Sequential mutations in a 63-residue minibinder against an actinomycete anti-sigma factor

The surface covered by the binder is a mixed one: a nonpolar stretch of helix and loop beside a cluster of acidic side chains. It belongs to an anti-sigma factor from Actinomycetes, one of a class of proteins that hold sigma factors away from RNA polymerase. The sequence used may be a single domain of the full protein. Nothing here was measured: the structures are modelled, and each outcome is a prediction of binding taken from a model's score for the interface.

Target sequence: MGDPQATNGDLVELSVPASSAYLAVLRTTSAGLGARLGLTLDDIEDLRIAVDEACAMLLPIAQANAHLNCRFQLHDDALEVIVSVAAARTELPARDSFAWTVLSALAGEVYSSIDNGRVTITLRKNRG

Starting binder sequence: SVKEFFDGFGVEFDDDVFNTAERLVQDVMAVAGSLSPEELKRRIRELPRQREQLAVDYIARNQ

Co-folded model of the target and the binder:
């Protein structure tokens, strides 16, 4: 069963090879869902840049032939983007790095986690 | 990342392009802690545009 808040929006899930060649699919999906949520053009561009950077953090640590899994959870007032990969190693850039600076500045809320060899980065872009 | 951005053009770029793009990132990072949140956003939004211009300029002079 889904989110107990009955007003939660749809869930869109994508799986693409963990390769720079497929990041455009994730960027385009992010923009389309941002538009559906009513984000401004600037917010949509911010979201695209943040998603791009989150994926770029995961590509170097991905297992051979891994896929990026990306879940786009629509909420009433936010788009939550959850990107994960089966990782060969779990080391992410330092929290004062450019990558984290981008995510924090553009996405607002950012989280990371490691569970059973999967590394996950979660972005939440609030409408507002 | 810088490299992944340029990979999307389907063209081989010289190291000078990558080094310039990386310097632009480093310039933002050097001042990031002193910028207001709005100014930092503006600088970060500019980076994709600047990288695109580097790619376009390179392609133009190598055709």
């Amino acid at each position: 069963m889904g989110d107990p808040q009955a007003t939660n929006g749809d869930l869109v899930e994508l799986s693409v090879p963990a390769s720079s060649a497929y990041l455009a699919v994730l960027r385009t999906t992010s923009a389309g869902l941002g538009a559906r949520l009513g984000l401004t053009l600037d917010d949509i561009e911010d979201l695209r840049i943040a998603v791009d950077e989150a994926c770029a953090m995961l590509l170097p640590i991905a297992q051979a032939n891994a896929h990026l899994n990306c879940r786009f959870q629509l909420h009433d007032d936010a788009l939550e983007v959850i990107v994960s990969v089966a990782a060969a190693r779990t080391e992410l850039p330092a929290r004062d790095s450019f990558a984290w600076t981008v995510l924090s500045a553009l996405a607002g809320e950012v989280y990371s986690s490691i569970d059973n060899g999967r590394v996950t980065i979660t972005l939440r872009k609030n409408r507002g | 990342s810088v490299k992944e951005f340029f990979d999307g053009f389907g063209v081989e770029f010289d190291d000078d392009v990558f080094n310039t793009a990386e310097r632009l990132v480093q310039d933002v990072m050097a001042v990031a802690g002193s910028l207001s949140p709005e100014e930092l956003k503006r600088r970060i939004r500019e980076l994709p545009r600047q990288r695109e211009q580097l790619a376009v300029d390179y392609i133009a002079r190598n055709q």

In the starting design, two binder helices supplied most of the modelled contacts. On helix 2, V25 lay against the target's F98, and M29 against S97, F98 and T101. On helix 3, L40, K41 and I44 covered the target's T101, V102, A105 and L106, with K41 also close to the like-charged K125 of the target. R45 formed a salt bridge with the target's D46, L47 met F98, and P48 met I49. Each trial below was made on the best design so far, called the baseline.

Trial 1. The mutations M29L and R45E were made together, and the pair was strongly disfavored by the calculation, so the baseline stayed as it was. In the baseline, M29 touched the target's S97, F98 and T101, while R45 paired with D46. The variant had no reliable modelled pose, so its new contacts cannot be described. A likely contributor is R45E, which would place a negative charge near the acidic D46, but the trial does not separate the two mutations.

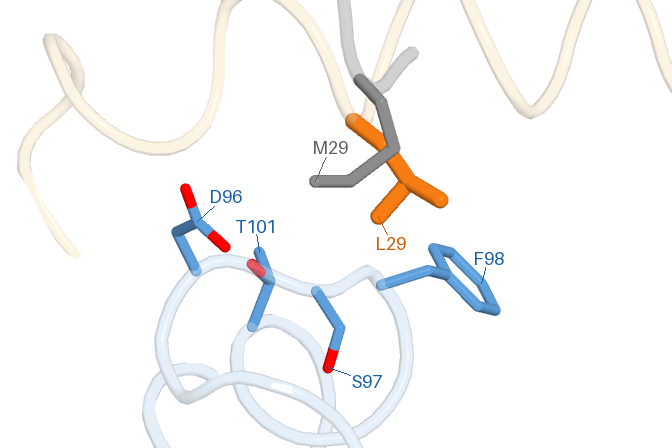
Close-up of M29L, with the variant laid onto the earlier design's pose; the old side chain is gray, the new one orange, and the target's D96, S97, F98 and T101 are blue. Each close-up shows one of several predicted models, with close polar atoms joined by dashes; some don't hold up in repeat predictions, and the text doesn't count them.

Trial 2. D7A, K41M and I44T were combined, and the variant was far inferior by the score; the baseline was kept. D7 had made only slight contact with the target's S20. K41 lay over A105 and L106, and I44 over T101, V102 and L106. The model did not settle on a trustworthy position for the variant. Threonine is smaller and more polar than isoleucine, which may suit V102 and L106 less well, though any of the three changes could have contributed.

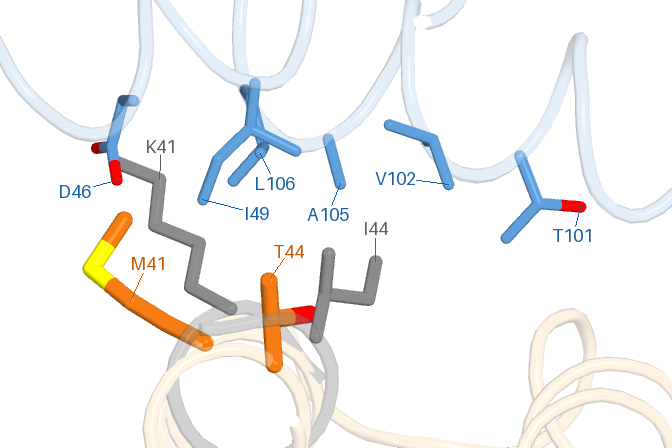
Close-up of I44T and K41M, with the variant laid onto the earlier design's pose, beside the target's D46, I49, T101, V102, A105 and L106.

Trial 3. With V25M and R45Y in place, the binder was predicted to bind much more weakly, and the baseline did not change. V25 had rested on the target's F98, and R45 had held its salt bridge to D46. No dependable pose came out for the variant. Tyrosine carries no positive charge to offer D46, a plausible part of the loss; the contribution of methionine at 25 remains unknown.

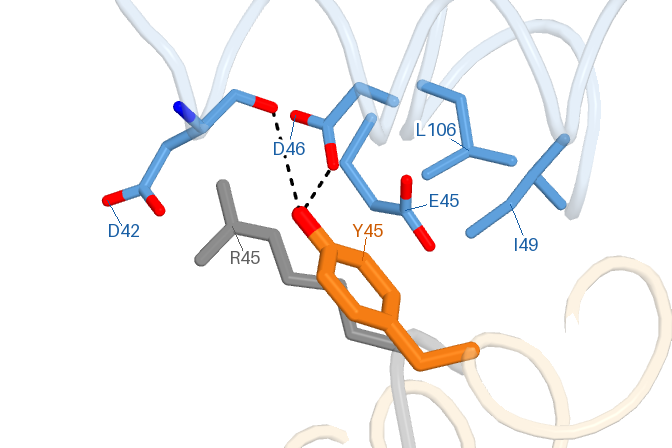
Close-up of R45Y beside the target's D42, E45, D46, I49 and L106.

Trial 4. M29F and I44T were introduced together and were predicted to weaken binding by a large margin, leaving the baseline in place. Both positions faced largely nonpolar parts of the target: M29 met F98 and T101 as well as S97, and I44 met T101, V102 and L106. The variant's pose was too uncertain to interpret. I44T again replaced a nonpolar side chain with a smaller, more polar one, which may have contributed, but the bulkier phenylalanine at 29 was not tested apart from it.

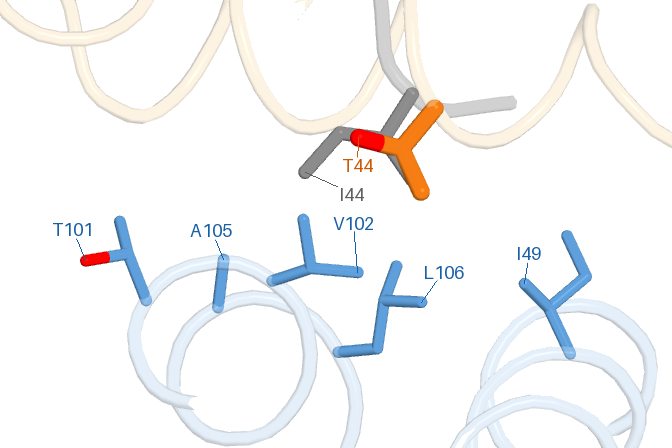
Close-up of I44T beside the target's I49, T101, V102, A105 and L106.

Trial 5. The mutations D7Q and K41I were strongly disfavored by the calculation, and the baseline stood. K41 had covered the target's A105 and L106 while sitting close to K125, and D7 had only grazed S20. Isoleucine would remove the like charge near K125 and offer a nonpolar surface, yet the prediction was still much poorer. Without a confident pose for the variant, the contacts do not explain why.

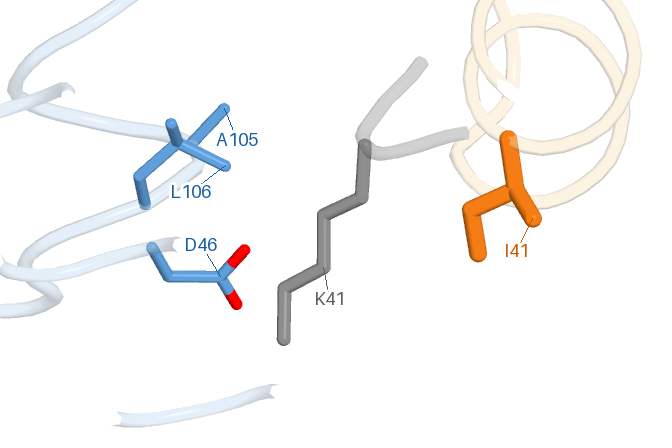
Close-up of K41I, with the variant laid onto the earlier design's pose, beside the target's D46, A105 and L106.

Trial 6. V25T and I44L together gave a variant that was inferior by the score, so the baseline was retained. V25 had lain against the target's F98, and I44 against T101, V102 and L106. The modelled placement was again unreliable. Threonine brings a polar group toward the aromatic F98, a possible cost, whereas I44L keeps a nonpolar side chain of similar size; the trial cannot divide the loss between them.

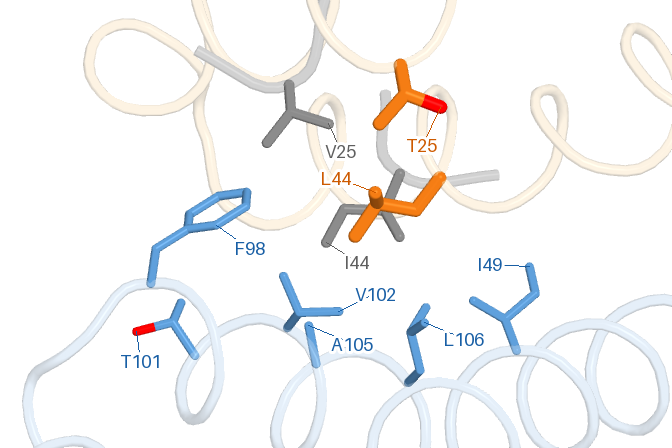
Close-up of I44L and V25T beside the target's I49, F98, T101, V102, A105 and L106.

Trial 7. V25T, K41E and R45D were made at once, and binding was predicted to be much weaker; the baseline was unchanged. The side chains replaced were V25 on the target's F98, K41 on A105 and L106, and R45 in its salt bridge with D46. The variant could not be placed with confidence. Two positive charges became negative beside an acidic part of the target, so repulsion is a reasonable inference, although V25T may also have mattered.

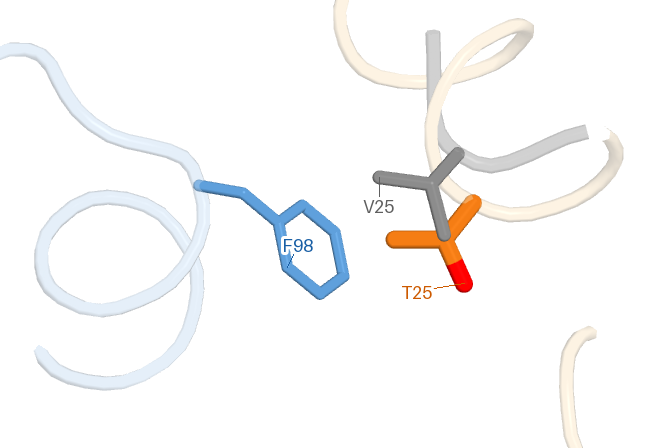
Close-up of V25T, with the variant laid onto the earlier design's pose, beside the target's F98.

Trial 8. K41R and P48Y were combined, and the variant was predicted to bind far more tightly, so it became the new baseline. P48 had touched only the target's I49; Y48 met both I49 and F98 and formed a hydrogen bond to E53. R41 kept the contacts with A105 and L106. Elsewhere, R45 added a salt bridge with D42, while L40 lost its contact with T101. Tyrosine offers both an aromatic face and a polar hydroxyl, which may suit this mixed spot, but the gain belongs to the pair because neither mutation was tried alone.

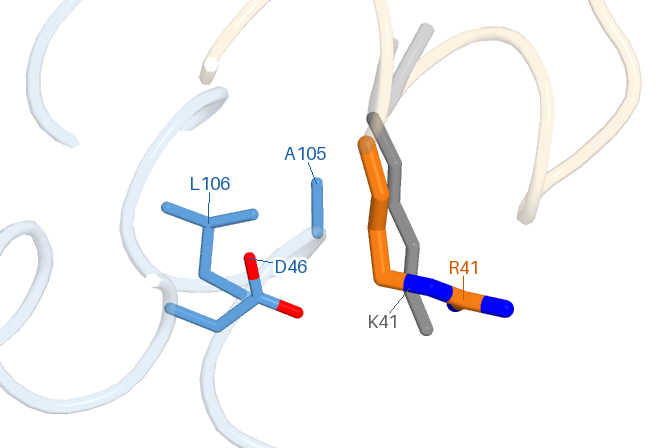
Close-up of K41R beside the target's D46, A105 and L106.

Trial 9. R41K and R45F were tried on this baseline and were disfavored by the calculation; both arginines were kept. K41 formed a salt bridge with the target's D46 and still met L106, but lost A105 and again lay close to K125. F45 touched E45, D46, I49 and L106, without the salt bridges that R45 had made to D42 and D46. L40 regained T101. Losing a positive charge among acidic residues probably outweighed the added nonpolar contact, though R41K may have played a part.

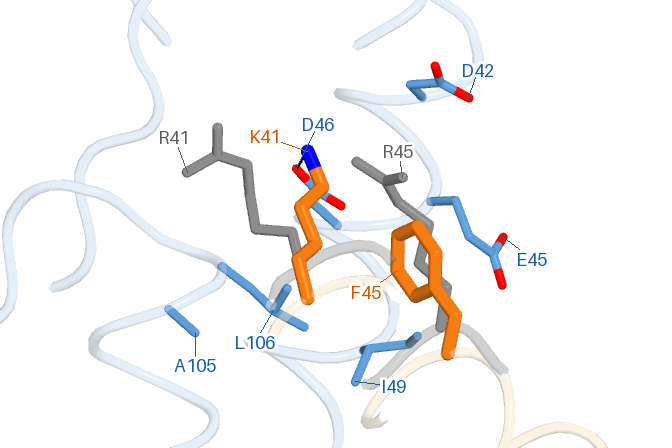
Close-up of R45F and R41K beside the target's D42, E45, D46, I49, A105 and L106.

Trial 10. D7L, G8P and V25I were introduced together, and the combination was predicted to strengthen binding, becoming the new baseline. The backbone of D7 had made a hydrogen bond to the target's S20; L7 instead covered A56, L59 and P60. P8 reached L23 and D52, where G8 had hardly touched S20. I25 stayed on F98. F5 also came to rest on F98, and R51 formed a salt bridge with D52, while E4 gave up A56 and L59. Exchanging a charged side chain for a nonpolar one beside A56, L59 and P60 is a sensible partial explanation, but no single mutation can take the credit.

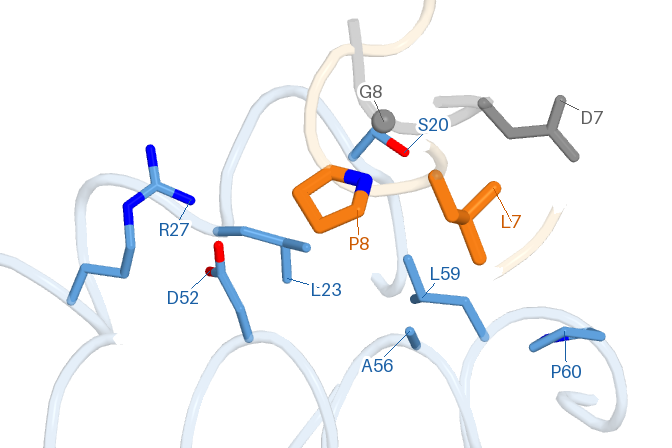
Close-up of D7L and G8P, with the old binder laid onto the new pose, beside the target's S20, L23, R27, D52, A56, L59 and P60.

Trial 11. Y48W and R49Y were then combined, and the variant was inferior by the score, so Y48 and R49 remained. Y48 had met the target's I49, E53, F98 and V102 and hydrogen-bonded to E53. W48 kept the contacts with I49, F98 and V102 but lost those with E53. R49 had formed a salt bridge with E45, whereas Y49 held no steady contact with the target. The loss of both polar links to acidic residues fits the prediction, without showing which counted more.

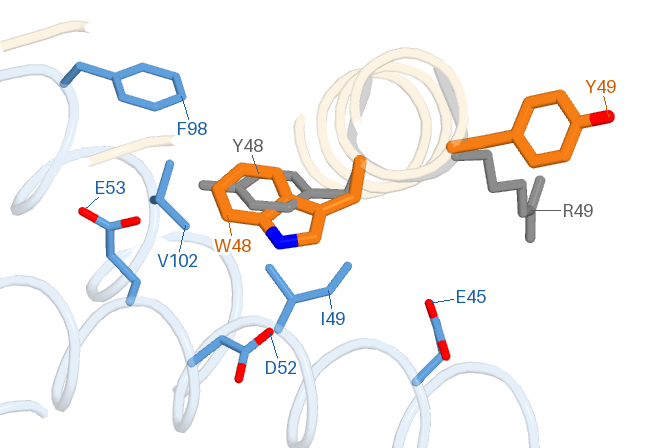
Close-up of Y48W and R49Y beside the target's E45, I49, D52, E53, F98 and V102.

Trial 12. R45Y, Y48T and R49N formed a triple change that was predicted to bind more weakly, and the baseline was retained. Y45 made hydrogen bonds to D46 and to the backbone of D42 and D46 on the target, but R45's salt bridges were gone. T48 made only slight contact with the target's R48 and I49, and N49 no longer engaged E45. R41 gained a salt bridge with D46 and E4 a contact with A56, while F5 left F98 and L7 left A56 and P60. The smaller side chain at 48 and the two lost positive charges all fit a weaker prediction.

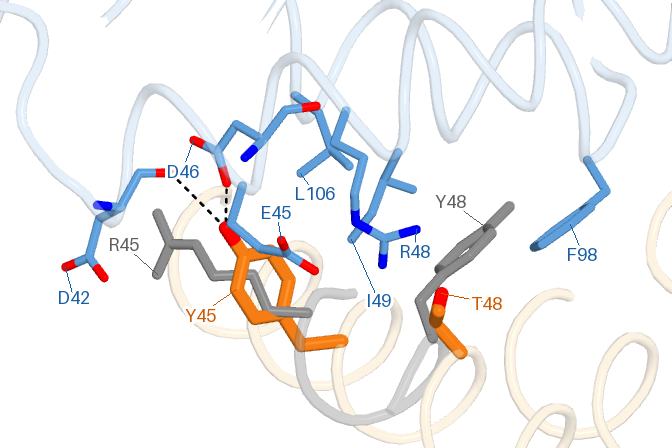
Close-up of R45Y and Y48T beside the target's D42, E45, D46, R48, I49, F98 and L106.

Trial 13. The mutations tested were E4A, R41E and Y48F, and together they were disfavored by the calculation, leaving the baseline unaltered. F48 still covered the target's I49, F98 and V102, but its contact and hydrogen bond with E53 were gone. E41 left A105 and L106 and lay near the like-charged D43 and D46. A4 only brushed A56, where E4 had met P60. The missing hydroxyl at 48 and the misplaced negative charge at 41 are both plausible causes.

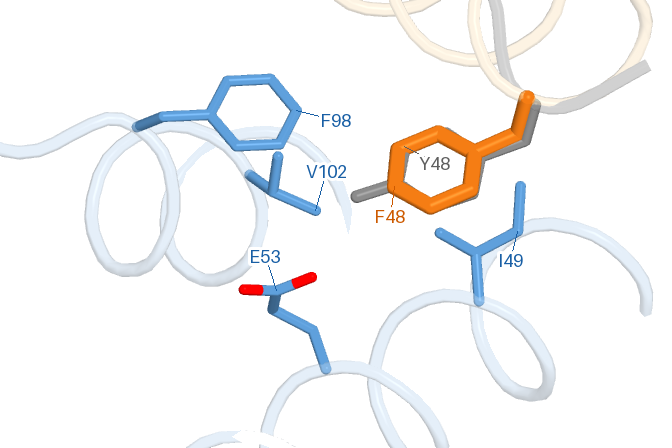
Close-up of Y48F beside the target's I49, E53, F98 and V102.

Trial 14. E4F, M29W and R45K were made together, and binding was predicted to be much weaker; the baseline stayed. The altered residues themselves kept good contacts. F4 remained on the target's P60, W29 met S97, F98 and T101, and K45 formed salt bridges with D42, E45 and D46. The losses lay elsewhere: F5 and Y48 both left F98, and R41 left A105, although R41 gained a salt bridge with D43 and V28 a contact with F98. These exchanges do not clearly account for so large a drop.

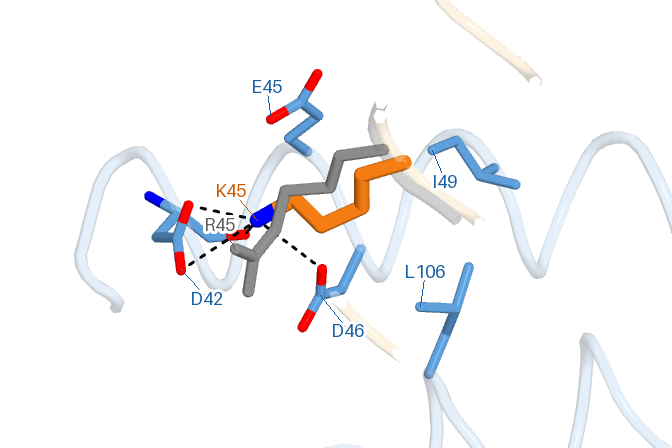
Close-up of R45K beside the target's D42, E45, D46, I49 and L106.

Trial 15. E4S was paired with R45Y, a variant that was predicted to weaken binding, and the baseline held. S4 scarcely touched the target's A56 and P60, while E4 had rested on P60. Y45 hydrogen-bonded to D46 and to the backbone of D42 and met I49, yet it could not replace the salt bridges of R45. R41 formed one with D46 but lost A105. The loss of charge at 45 is a likely factor, with the shorter side chain at 4 a possible second.

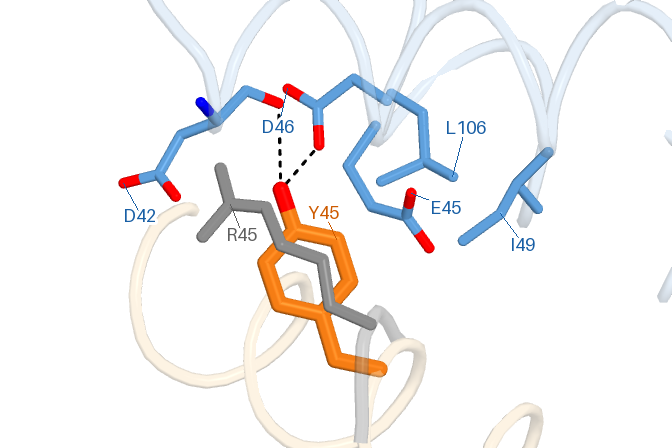
Close-up of R45Y beside the target's D42, E45, D46, I49 and L106.

Trial 16. G10Y, I25Q and R41V were combined and proved far inferior by the score, so the baseline was not replaced. Y10 gained contact with the target's A21, Q25 stayed against F98, and V41 kept A105 and L106. Around them, however, E4 left P60, F5 left F98, and L7 exchanged A56 for S20. The polar glutamine may suit the aromatic F98 less well than isoleucine, but the three changes cannot be separated.

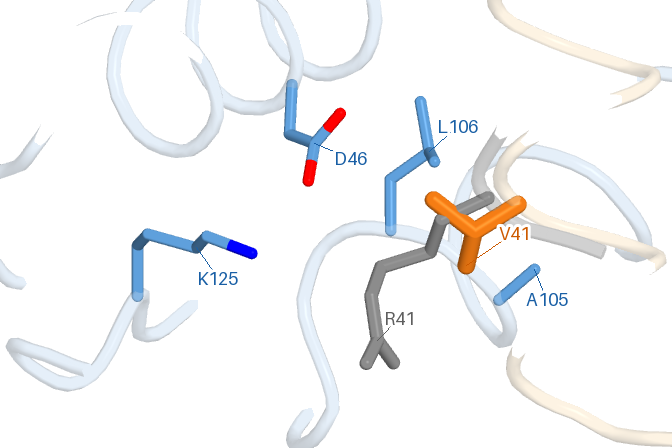
Close-up of R41V beside the target's D46, A105, L106 and K125.

The best design overall was therefore the baseline set in trial 10. It carries D7L, G8P, V25I, K41R and P48Y, and is predicted to bind far more tightly than the starting design.

Final binder sequence: SVKEFFLPFGVEFDDDVFNTAERLIQDVMAVAGSLSPEELRRRIRELYRQREQLAVDYIARNQ

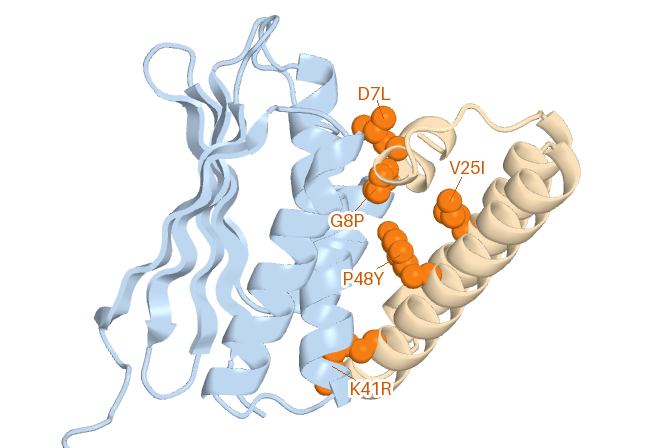
The whole final complex, with the target in pale blue, the binder in pale orange, and the side chains that differ from the start shown as orange spheres.

What this target wants from a binder, as far as the predictions show, is nonpolar cover flanked by positive charge. Every trial combined mutations, so these lessons describe tendencies rather than isolated effects. The target's F98 is a center of contact, met by F5, I25, M29, L47 and Y48. Position 25 favored a nonpolar side chain, with isoleucine in the best design and threonine and glutamine only in losing variants, as was methionine. M29 and I44 were best left alone; even nonpolar replacements there appeared only in variants that scored worse.

Position 48 favored tyrosine, which joins nonpolar contact with I49, F98 and V102 to a hydrogen bond with E53. Tryptophan, phenylalanine and threonine all lost that bond. Near the target's D42, E45 and D46, the predictions favored arginine at 45 and 49. Tyrosine or phenylalanine at 45 gave up the salt bridges, and lysine kept them but still lost in company with other changes. At 41, arginine was favored over every alternative tried, although V41 kept the same contacts, so contact alone does not explain the preference.

On helix 1, leucine at 7 and proline at 8 arrived together in a favored design, with L7 covering A56, L59 and P60. E4 was best kept, for reasons the contacts leave unclear. The clearest things to avoid are negative charges at 41 and 45, facing the target's acidic cluster, and small polar side chains where the binder covers its nonpolar surface.